# Swapping side chains on a nanobody against ribonuclease HII

Our target was ribonuclease HII from Pseudomonadota: MPQLPLFEMQTPGLIYAGVDEAGRGPLAGPVVAAAIVLYPDDPIVGVNDSKKLTERQRVKLFDEITRRAQSFAIAEATVHEIDTINILQASLLAMRRAVMAVYDQMKTQGQTLGRIHVDGNRCPDLNDPDAGFMECHALIGGDARDAAIASASILAKVTRDRLMLDMDKLYPQYEFAKHKGYPTARHRDLLIEFGACPEHRSSFAPVRAILSQSNQ

Our starting binder was this nanobody, numbered sequentially along its chain: QLQLVESGGGLVQAGGSLRLSCTASGFTSAMGWFRQGPGKEREFVASIFWAFGITYYADSVKGRFTISRDNAKNTLYLQMNSLKSEDTAVYYCAAAHFLLTKSGPINFEDYYWGKGTRVTVSS

In silico complex, binder last:
Amino acid sequence: MPQLPLFEMQTPGLIYAGVDEAGRGPLAGPVVAAAIVLYPDDPIVGVNDSKKLTERQRVKLFDEITRRAQSFAIAEATVHEIDTINILQASLLAMRRAVMAVYDQMKTQGQTLGRIHVDGNRCPDLNDPDAGFMECHALIGGDARDAAIASASILAKVTRDRLMLDMDKLYPQYEFAKHKGYPTARHRDLLIEFGACPEHRSSFAPVRAILSQSNQ
Amino acid sequence: QLQLVESGGGLVQAGGSLRLSCTASGFTSAMGWFRQGPGKEREFVASIFWAFGITYYADSVKGRFTISRDNAKNTLYLQMNSLKSEDTAVYYCAAAHFLLTKSGPINFEDYYWGKGTRVTVSS
Repeated sequence: MPQLPLFEMQTPGLIYAGVDEAGRGPLAGPVVAAAIVLYPDDPIVGVNDSKKLTERQRVKLFDEITRRAQSFAIAEATVHEIDTINILQASLLAMRRAVMAVYDQMKTQGQTLGRIHVDGNRCPDLNDPDAGFMECHALIGGDARDAAIASASILAKVTRDRLMLDMDKLYPQYEFAKHKGYPTARHRDLLIEFGACPEHRSSFAPVRAILSQSNQ
Repeated sequence: QLQLVESGGGLVQAGGSLRLSCTASGFTSAMGWFRQGPGKEREFVASIFWAFGITYYADSVKGRFTISRDNAKNTLYLQMNSLKSEDTAVYYCAAAHFLLTKSGPINFEDYYWGKGTRVTVSS
């Protein structure tokens, strides 16, 4: 698979979507992916430094990105899907869902999306009888190197964090609002104390271990 | 597998009100209501992306229908006021894999569907 050699990605007139996901590492909750097409003449300042941003700054950029983007979509793969097809394939499935939604939106605007740039080293399967060919370029560290990927990273992260705040209301005993499902010491302690809930990823080793003990 | 169970359908006179409920068997992040009238294709009614508090309505129901959710009960509601005979349909709850899009409505090829609840509006 060819990779983009250097970050000078803004080819004038080229329409492409940036793609990224959030939530591969947590023990609970969905994986979230985003796809976004930016206008070439409307760069969004500060997206390339997203990991240095406060949560409040990321939320502000989220609002700016969604307002200024030509098209975007945010999609998920559920815990059930993660447990059924594994976390890598679930992440790629969420990416495919987001890309296809953007493809459809661009098509209603009279434009054909022919290219995507994906953060990481794997491209989702984009074969679809209702879509034309889309050239996929995986870019390691793409959220630091491509403004559309960086924008997608913010969309996915902010969305997943808010979903975990909502999940905290449904399962308050696990404190999902604090750790967002990540395997912190606190989350592991709560998992031992309360067992797993339906949103815990049973295919992940720490959760599987708890479930195996409860079946004994 | 996520399951969606609708309730609250029934017979109501024009001008009346009805509240539909949909309970999900697990966590969901975006949900909506669709309907299929006699001899018609299934059409979008309303959706909610509660992570952001964003709702979207079909033009035909704006101002008359309100979508809402109770997160603690994992239950979606559709409050239908000022009902018209044109609102007669089977109403379906849906959960979508598209949490938010620029253009609004959830793709009608949503992954999970309820079995539907019938609403009949008599004149």

Every structure and binding effect here was predicted by computation rather than measured.

## Step 1: L99I

We began with L99I. The binder's Leu99 lay against the target's Val32, Ile74, Ala75, Glu76 and Thr159, and shared a backbone hydrogen bond with Ile74.

The variant was predicted to bind about as tightly as its parent, the starting design, which we kept. Ile99 only grazed the target, but the binder's Phe98 moved onto target Ile74, Glu76 and Thr159. One hydrophobic side chain probably covered for the other.

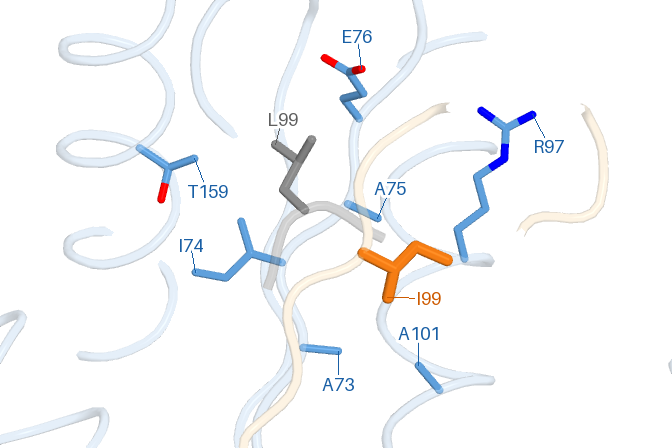
L99I, with the old side chain in gray, the new one in orange, and target residues including Ile74, Glu76 and Thr159 in blue. These views use one predicted model apiece and draw its polar contacts as dashes; the text follows the consensus of the predictions, so the two can differ.

## Step 2: S29L/F52Y

Next came S29L/F52Y. The binder's Ser29 hydrogen-bonded to target Glu76 and touched Leu163, while its Phe52 sat among target Phe62, Val158, Thr159 and Arg162.

This pair was predicted to bind more weakly and was dropped. Leu29 kept the same neighbors without the hydrogen bond, and Tyr52 retained only Phe62 and Arg162. Either removing a hydroxyl beside a carboxylate or adding one at a largely nonpolar patch could have been responsible.

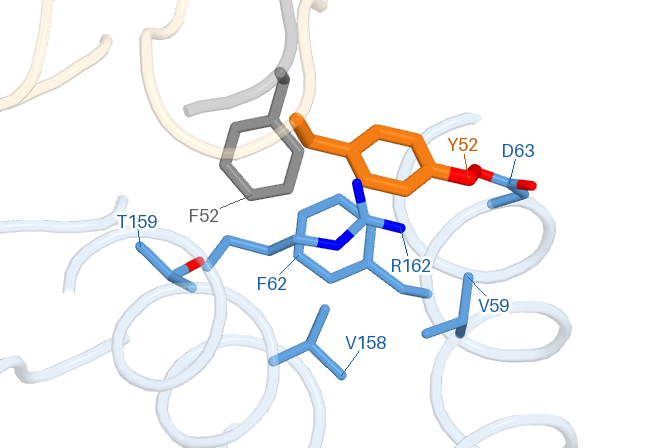
F52Y beside target Phe62, Val158, Thr159 and Arg162.

## Step 3: Y112F

Y112F took the hydroxyl off the binder's Tyr112, which only brushed target Thr78 and Glu81.

Predicted binding was essentially unchanged, so the parent stayed. Phe112 had no lasting contact with the target, and the hydroxyl had apparently contributed little.

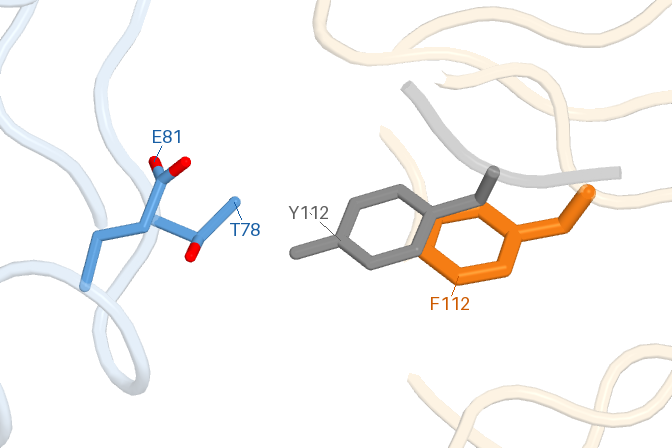
Y112F with target Thr78 and Glu81.

## Step 4: S103L

With S103L we came to the binder's Ser103, in faint contact with target Gln105.

The swap made no real difference to predicted binding and was not kept. Leu103 still only skimmed Gln105. Elsewhere, binder Arg69 gained a salt bridge to target Asp166, while binder His97 lost its backbone bond to target Glu76 and bonded to Glu81. Such changes may have balanced out.

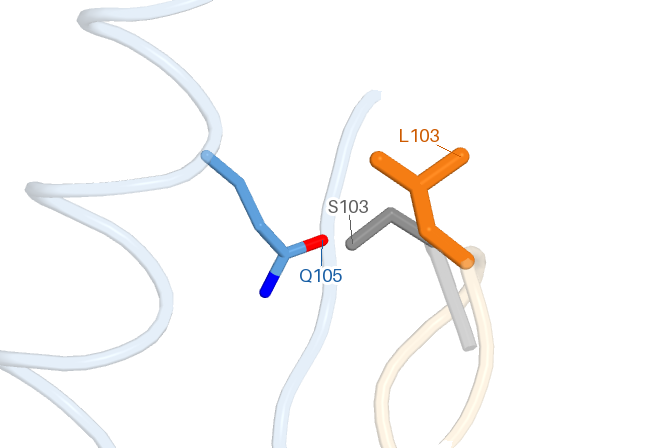
S103L near target Gln105.

## Step 5: S103T

S103T replaced the same serine, at the fringe of target Gln105, with a branched side chain that retained a hydroxyl.

Modelled binding again matched the parent, which stayed. Thr103 made no persistent contact, although the Arg69 salt bridge from the binder to target Asp166 reappeared. Position 103 seemed too peripheral for either swap to matter.

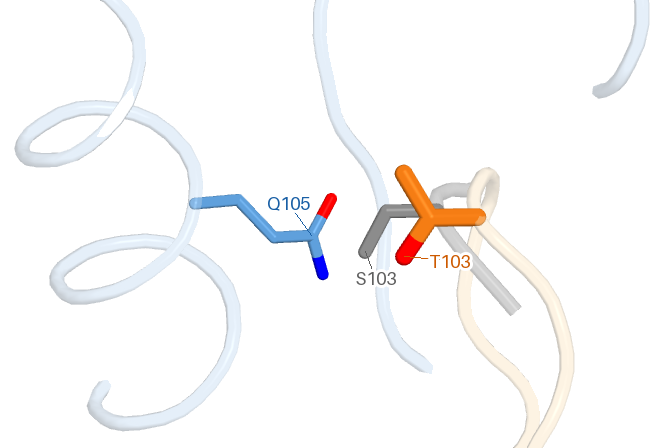
S103T near target Gln105.

## Step 6: L99M/K102Q

L99M/K102Q changed two residues in the nanobody's third binding loop. Leu99 covered the target strand from Ile74 to Glu76. Lys102 hydrogen-bonded to the backbone of target Thr66, Arg67 and Ala69, and lay against Phe72, pairing with its backbone.

The variant was predicted to bind about as well as the parent and was set aside. Met99 turned toward target Arg97 and Ala101 as binder Phe98 took over the strand. Gln102 kept the Phe72 contacts and bonded to the backbone of target Ala69 and Ser71, suggesting that a neutral hydrogen-bond donor could serve there.

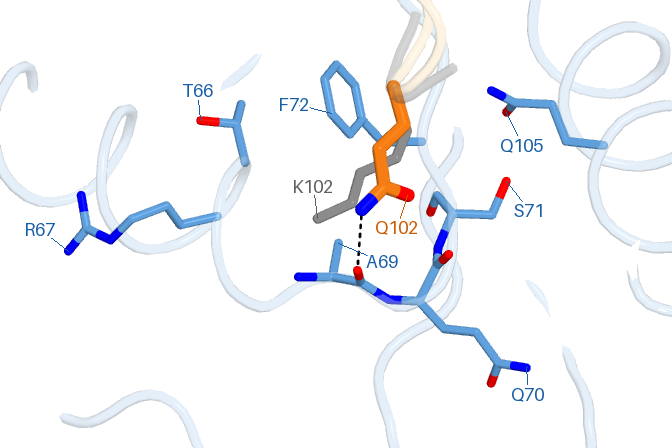
K102Q with target Thr66, Arg67, Ala69, Ser71 and Phe72.

## Step 7: F52L/L99I

F52L/L99I altered two hydrophobic contacts: binder Phe52 on target Phe62, Val158, Thr159 and Arg162, and binder Leu99 on the patch around target Ile74.

Predicted binding held level, and we stayed with the parent. The smaller Leu52 still reached Phe62 and Arg162, while Ile99 made only glancing contacts. Binder Phe98 again moved onto target Ile74, Glu76 and Thr159, which plausibly compensated.

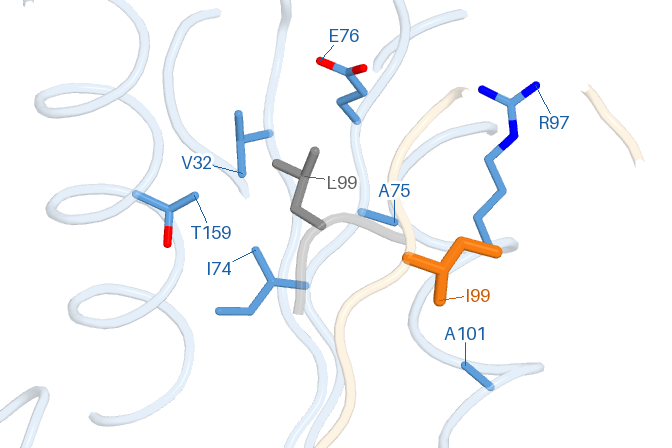
L99I with target Val32, Ile74, Ala75, Glu76 and Thr159.

## Step 8: A96Y

A96Y put a large ring in place of the binder's Ala96, which lightly touched target Glu76.

This variant was predicted to bind neither more tightly nor more weakly, so it was left behind. Tyr96 touched Glu76 just as lightly. The extra bulk was apparently tolerated but found no useful partner.

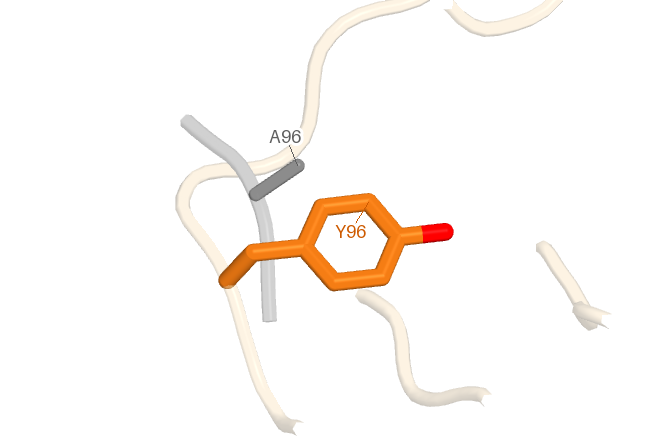
A96Y, with no target residue near enough to be drawn.

## Step 9: Y111D

Y111D introduced a negative charge at the binder's Tyr111, which had no stable contact with the target.

Computed binding stayed about the same, as did our choice of parent. Asp111 made no stable contact either, which probably explained why so drastic a change in chemistry mattered so little.

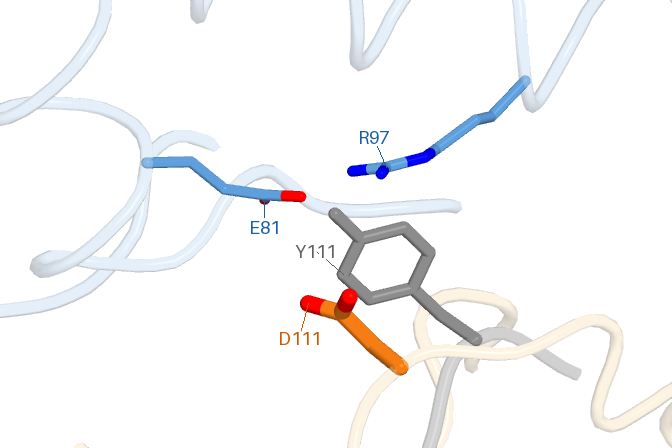
Y111D with target Glu81 and Arg97.

## Step 10: H97M/T101F

Then came H97M/T101F. The binder's His97 paired backbones with target Glu76, and both touched and hydrogen-bonded to the target's Arg97. The binder's Thr101 rested on target Ala73.

The prediction was for weaker binding, and the pair was discarded. Met97 kept the backbone bond and touched target Thr78 and Arg97, but lost the hydrogen bond to the arginine. Phe101 stayed on Ala73, and binder Leu99 came off target Ala75. The bulky ring may have disturbed the loop's fit, though we could not separate the two swaps.

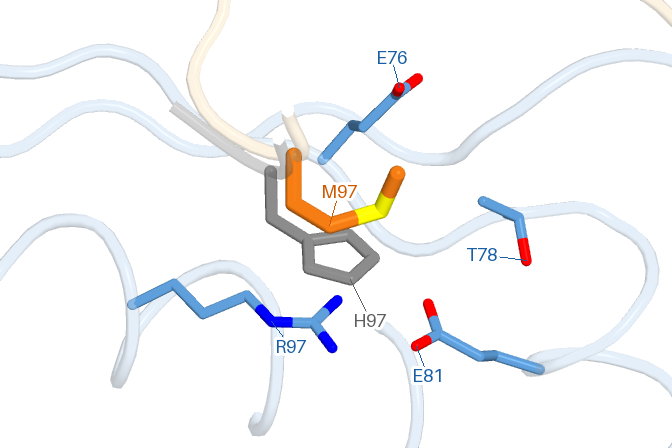
H97M among target Glu76, Thr78, Glu81 and Arg97.

## Step 11: F98W

F98W enlarged the binder's Phe98, which in the parent leaned on target Arg97 and Ala101.

The tryptophan variant was predicted to bind much like the parent and was not adopted. Trp98 stayed on Ala101 and hydrogen-bonded to the backbone of target Arg97 instead of packing against that residue, seemingly an even trade.

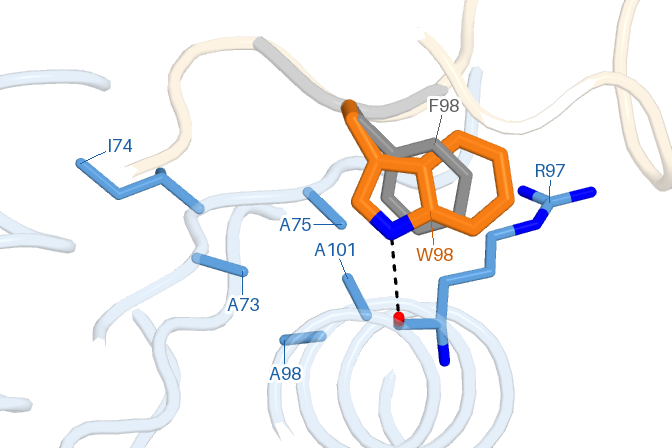
F98W with target Ile74, Arg97 and Ala101.

## Step 12: F98H/L99Q

F98H/L99Q made two neighbors polar: binder Phe98, on target Arg97 and Ala101, and binder Leu99, on target Val32, Thr159 and the Ile74 strand.

Predicted binding showed no clear change, and the parent stood. His98 made a backbone hydrogen bond to target Glu76, while Gln99 merely brushed target Ile74 and Ala101. The contacts did not explain why losing that packing cost so little.

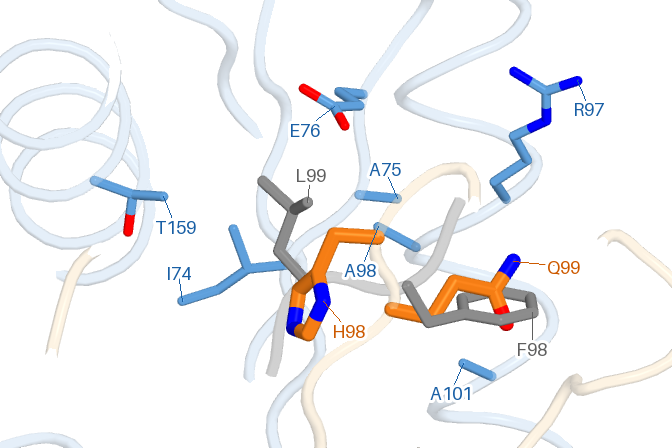
F98H/L99Q with target Ile74, Ala75, Glu76, Arg97 and Ala101.

## Step 13: H97R

H97R placed a long, positive side chain at the binder's His97, which had bonded to the target's Arg97 and to the backbone of its Glu76.

The result was predicted to bind about equally well and was not carried forward. The new arginine gave up those bonds and lay against target Thr78. The histidine's bonds were apparently dispensable.

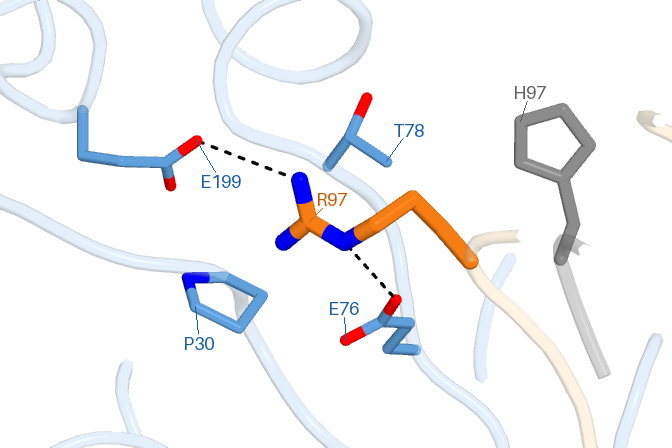
H97R, with the old binder laid onto the new pose, near target Pro30, Glu76, Thr78 and Glu199.

## Step 14: A96G

A96G removed the methyl group from the binder's Ala96, whose only contact was a slight one with target Glu76.

This variant was predicted to bind more tightly, and it became the parent. Gly96 still hardly touched Glu76, but the loop rearranged. Binder His97 lost its backbone bond to Glu76, binder Phe98 settled on target Ile74, Glu76 and Thr159, and binder Leu99 now lay on target Ala101.

We had seen Phe98 move like this without any benefit, so the move alone was not the explanation. Glycine allows backbone angles that alanine and tyrosine disfavor, and it may have let the loop take this shape with less strain.

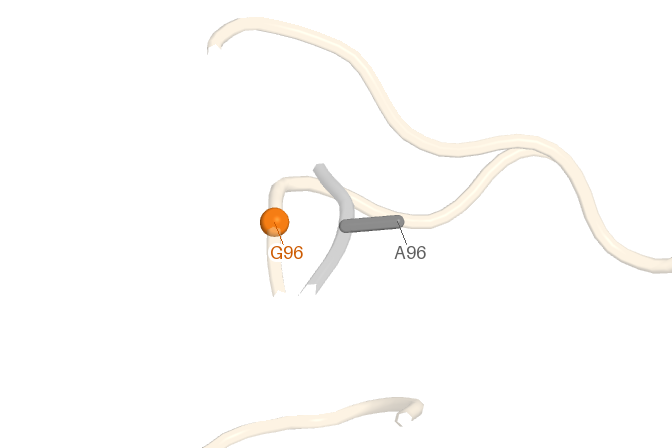
A96G, with the old binder laid onto the new pose and no target residue near enough to be drawn.

## Step 15: L100F/D110L

On the Gly96 parent came L100F/D110L. The binder's Leu100 lay against target Ile74 and paired with its backbone, while the binder's Asp110 sat near the like charge of target Glu81.

The pair was predicted to bind more weakly, so we kept the parent. Phe100 preserved the backbone bond but shifted its packing to target Phe72, and Leu110 had no settled contact. Binder Glu109 also lost a salt bridge to target Arg97. These losses may have outweighed any relief of charge repulsion, but neither swap was tested alone.

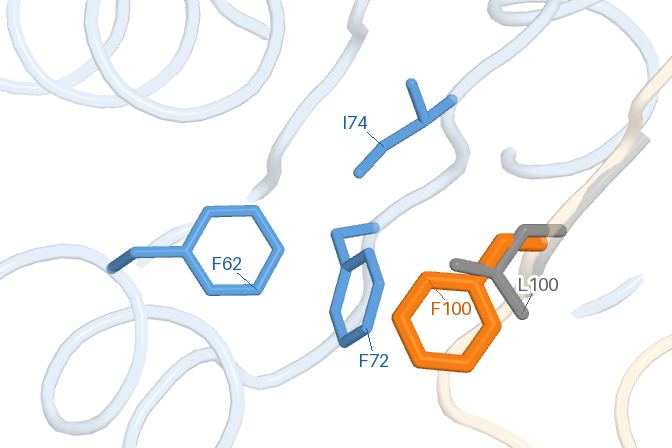
L100F with target Phe62, Phe72 and Ile74.

## Step 16: F52L/L99I

F52L/L99I was then applied to the Gly96 parent. Binder Phe52 still touched target Phe62, Val158, Thr159 and Arg162, while binder Leu99 rested on target Ala101.

Here the pair was predicted to bind more tightly, and both swaps joined the parent. Leu52 held Phe62 and Arg162, and Ile99 grazed target Ile74, Ala75 and Ala101. Binder Phe27 regained target Leu170 and binder His97 bonded to target Glu81, although the salt bridge from binder Glu109 was lost.

Why had the same pair been neutral in step 7? Perhaps because Leu99 had by now already yielded the strand to Phe98, replacing it sacrificed less. We could not credit either swap individually.

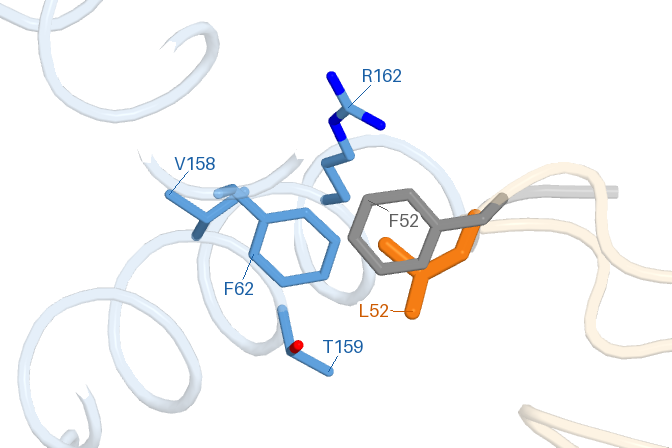
F52L beside target Phe62, Val158, Thr159 and Arg162.

## Step 17: F98N

F98N put a small amide in place of the binder's Phe98, which now covered target Ile74, Ala75, Glu76 and Leu163 and made a backbone hydrogen bond to Glu76.

The variant was predicted to bind far more weakly and was rejected. Asn98 scarcely reached Ile74 and Ala75, and binder Phe49 lost contact with Leu163. Asparagine was probably too small and polar to cover this surface. Histidine had been tolerated in step 12, but in a parent where Phe98 had yet to take on this role.

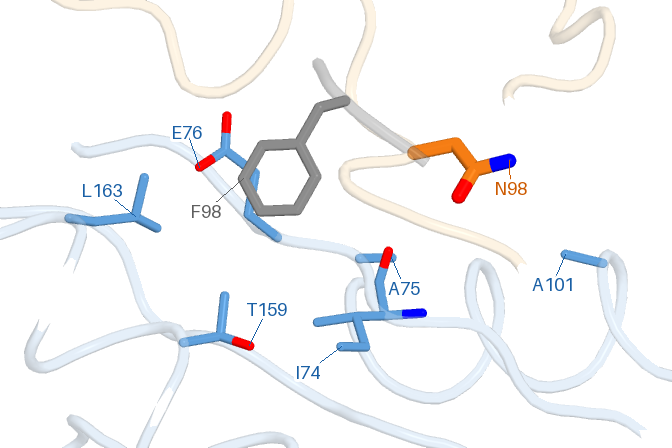
F98N with target Ile74, Ala75, Glu76 and Leu163.

## Step 18: H97A

H97A trimmed the binder's His97, which in this parent touched target Thr78, Glu81 and Arg97 and hydrogen-bonded to the latter two.

The alanine variant was predicted to bind more tightly and was kept. Ala97 had only light contact with those residues and with target Glu76, so its own contacts did not account for the gain. A small side chain may have let the loop seat more comfortably, an option that the long methionine and arginine had not offered.

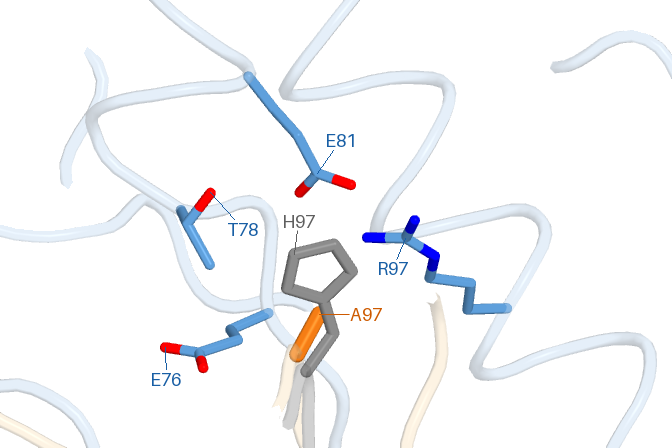
H97A among target Glu76, Thr78, Glu81 and Arg97.

## The final design: F52L/A96G/H97A/L99I

The best design overall was predicted to bind far more tightly than the starting nanobody, and its interface was modelled with confidence.

Its sequence was: QLQLVESGGGLVQAGGSLRLSCTASGFTSAMGWFRQGPGKEREFVASIFWALGITYYADSVKGRFTISRDNAKNTLYLQMNSLKSEDTAVYYCAAGAFILTKSGPINFEDYYWGKGTRVTVSS

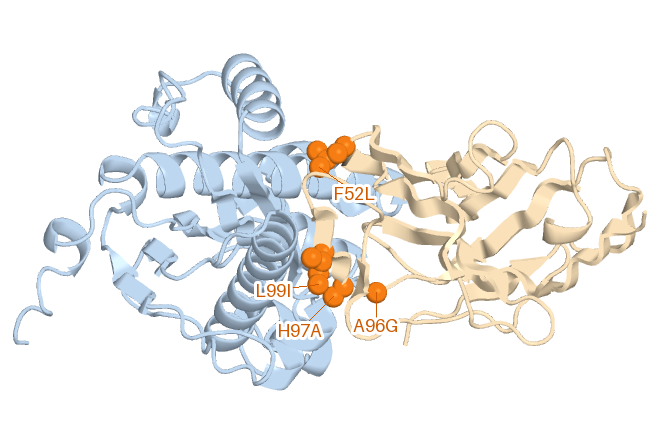
The whole final complex, with the target in pale blue, the binder in pale orange and the F52L/A96G/H97A/L99I side chains as orange spheres.

## What this target wanted from a binder

The predictions favored a loop running along the target strand from Phe72 to Glu76. In the final design, binder Phe98, Leu100 and Lys102 paired backbones with target Glu76, Ile74 and Phe72, respectively. Position 98 called for a large hydrophobic ring spanning target Ile74 and Leu163, leucine suited position 100, and a hydrogen-bond donor appeared to suit 102. Just ahead of them, small residues were favored: glycine at 96 and alanine at 97.

The predictions also favored hydrophobic cover on the neighboring helices. Binder Phe27 lay along target Leu163, Met167 and Leu170, while binder Leu52 met target Phe62, Thr159 and Arg162. Leu52 and Ile99 helped as a pair, and only once Gly96 was present. Polar contacts completed the site, with binder Ser29 bonding to target Glu76, and binder Arg69 and Asn71 to target Asp166.

The clearest thing to avoid was a small polar residue at binder position 98 once its ring had settled on the strand. The predictions also disfavored S29L/F52Y, H97M/T101F and L100F/D110L, each of which combined a bulkier aromatic residue with the loss of a polar side chain. Swaps at the peripheral binder positions 103, 111 and 112 offered no predicted gain.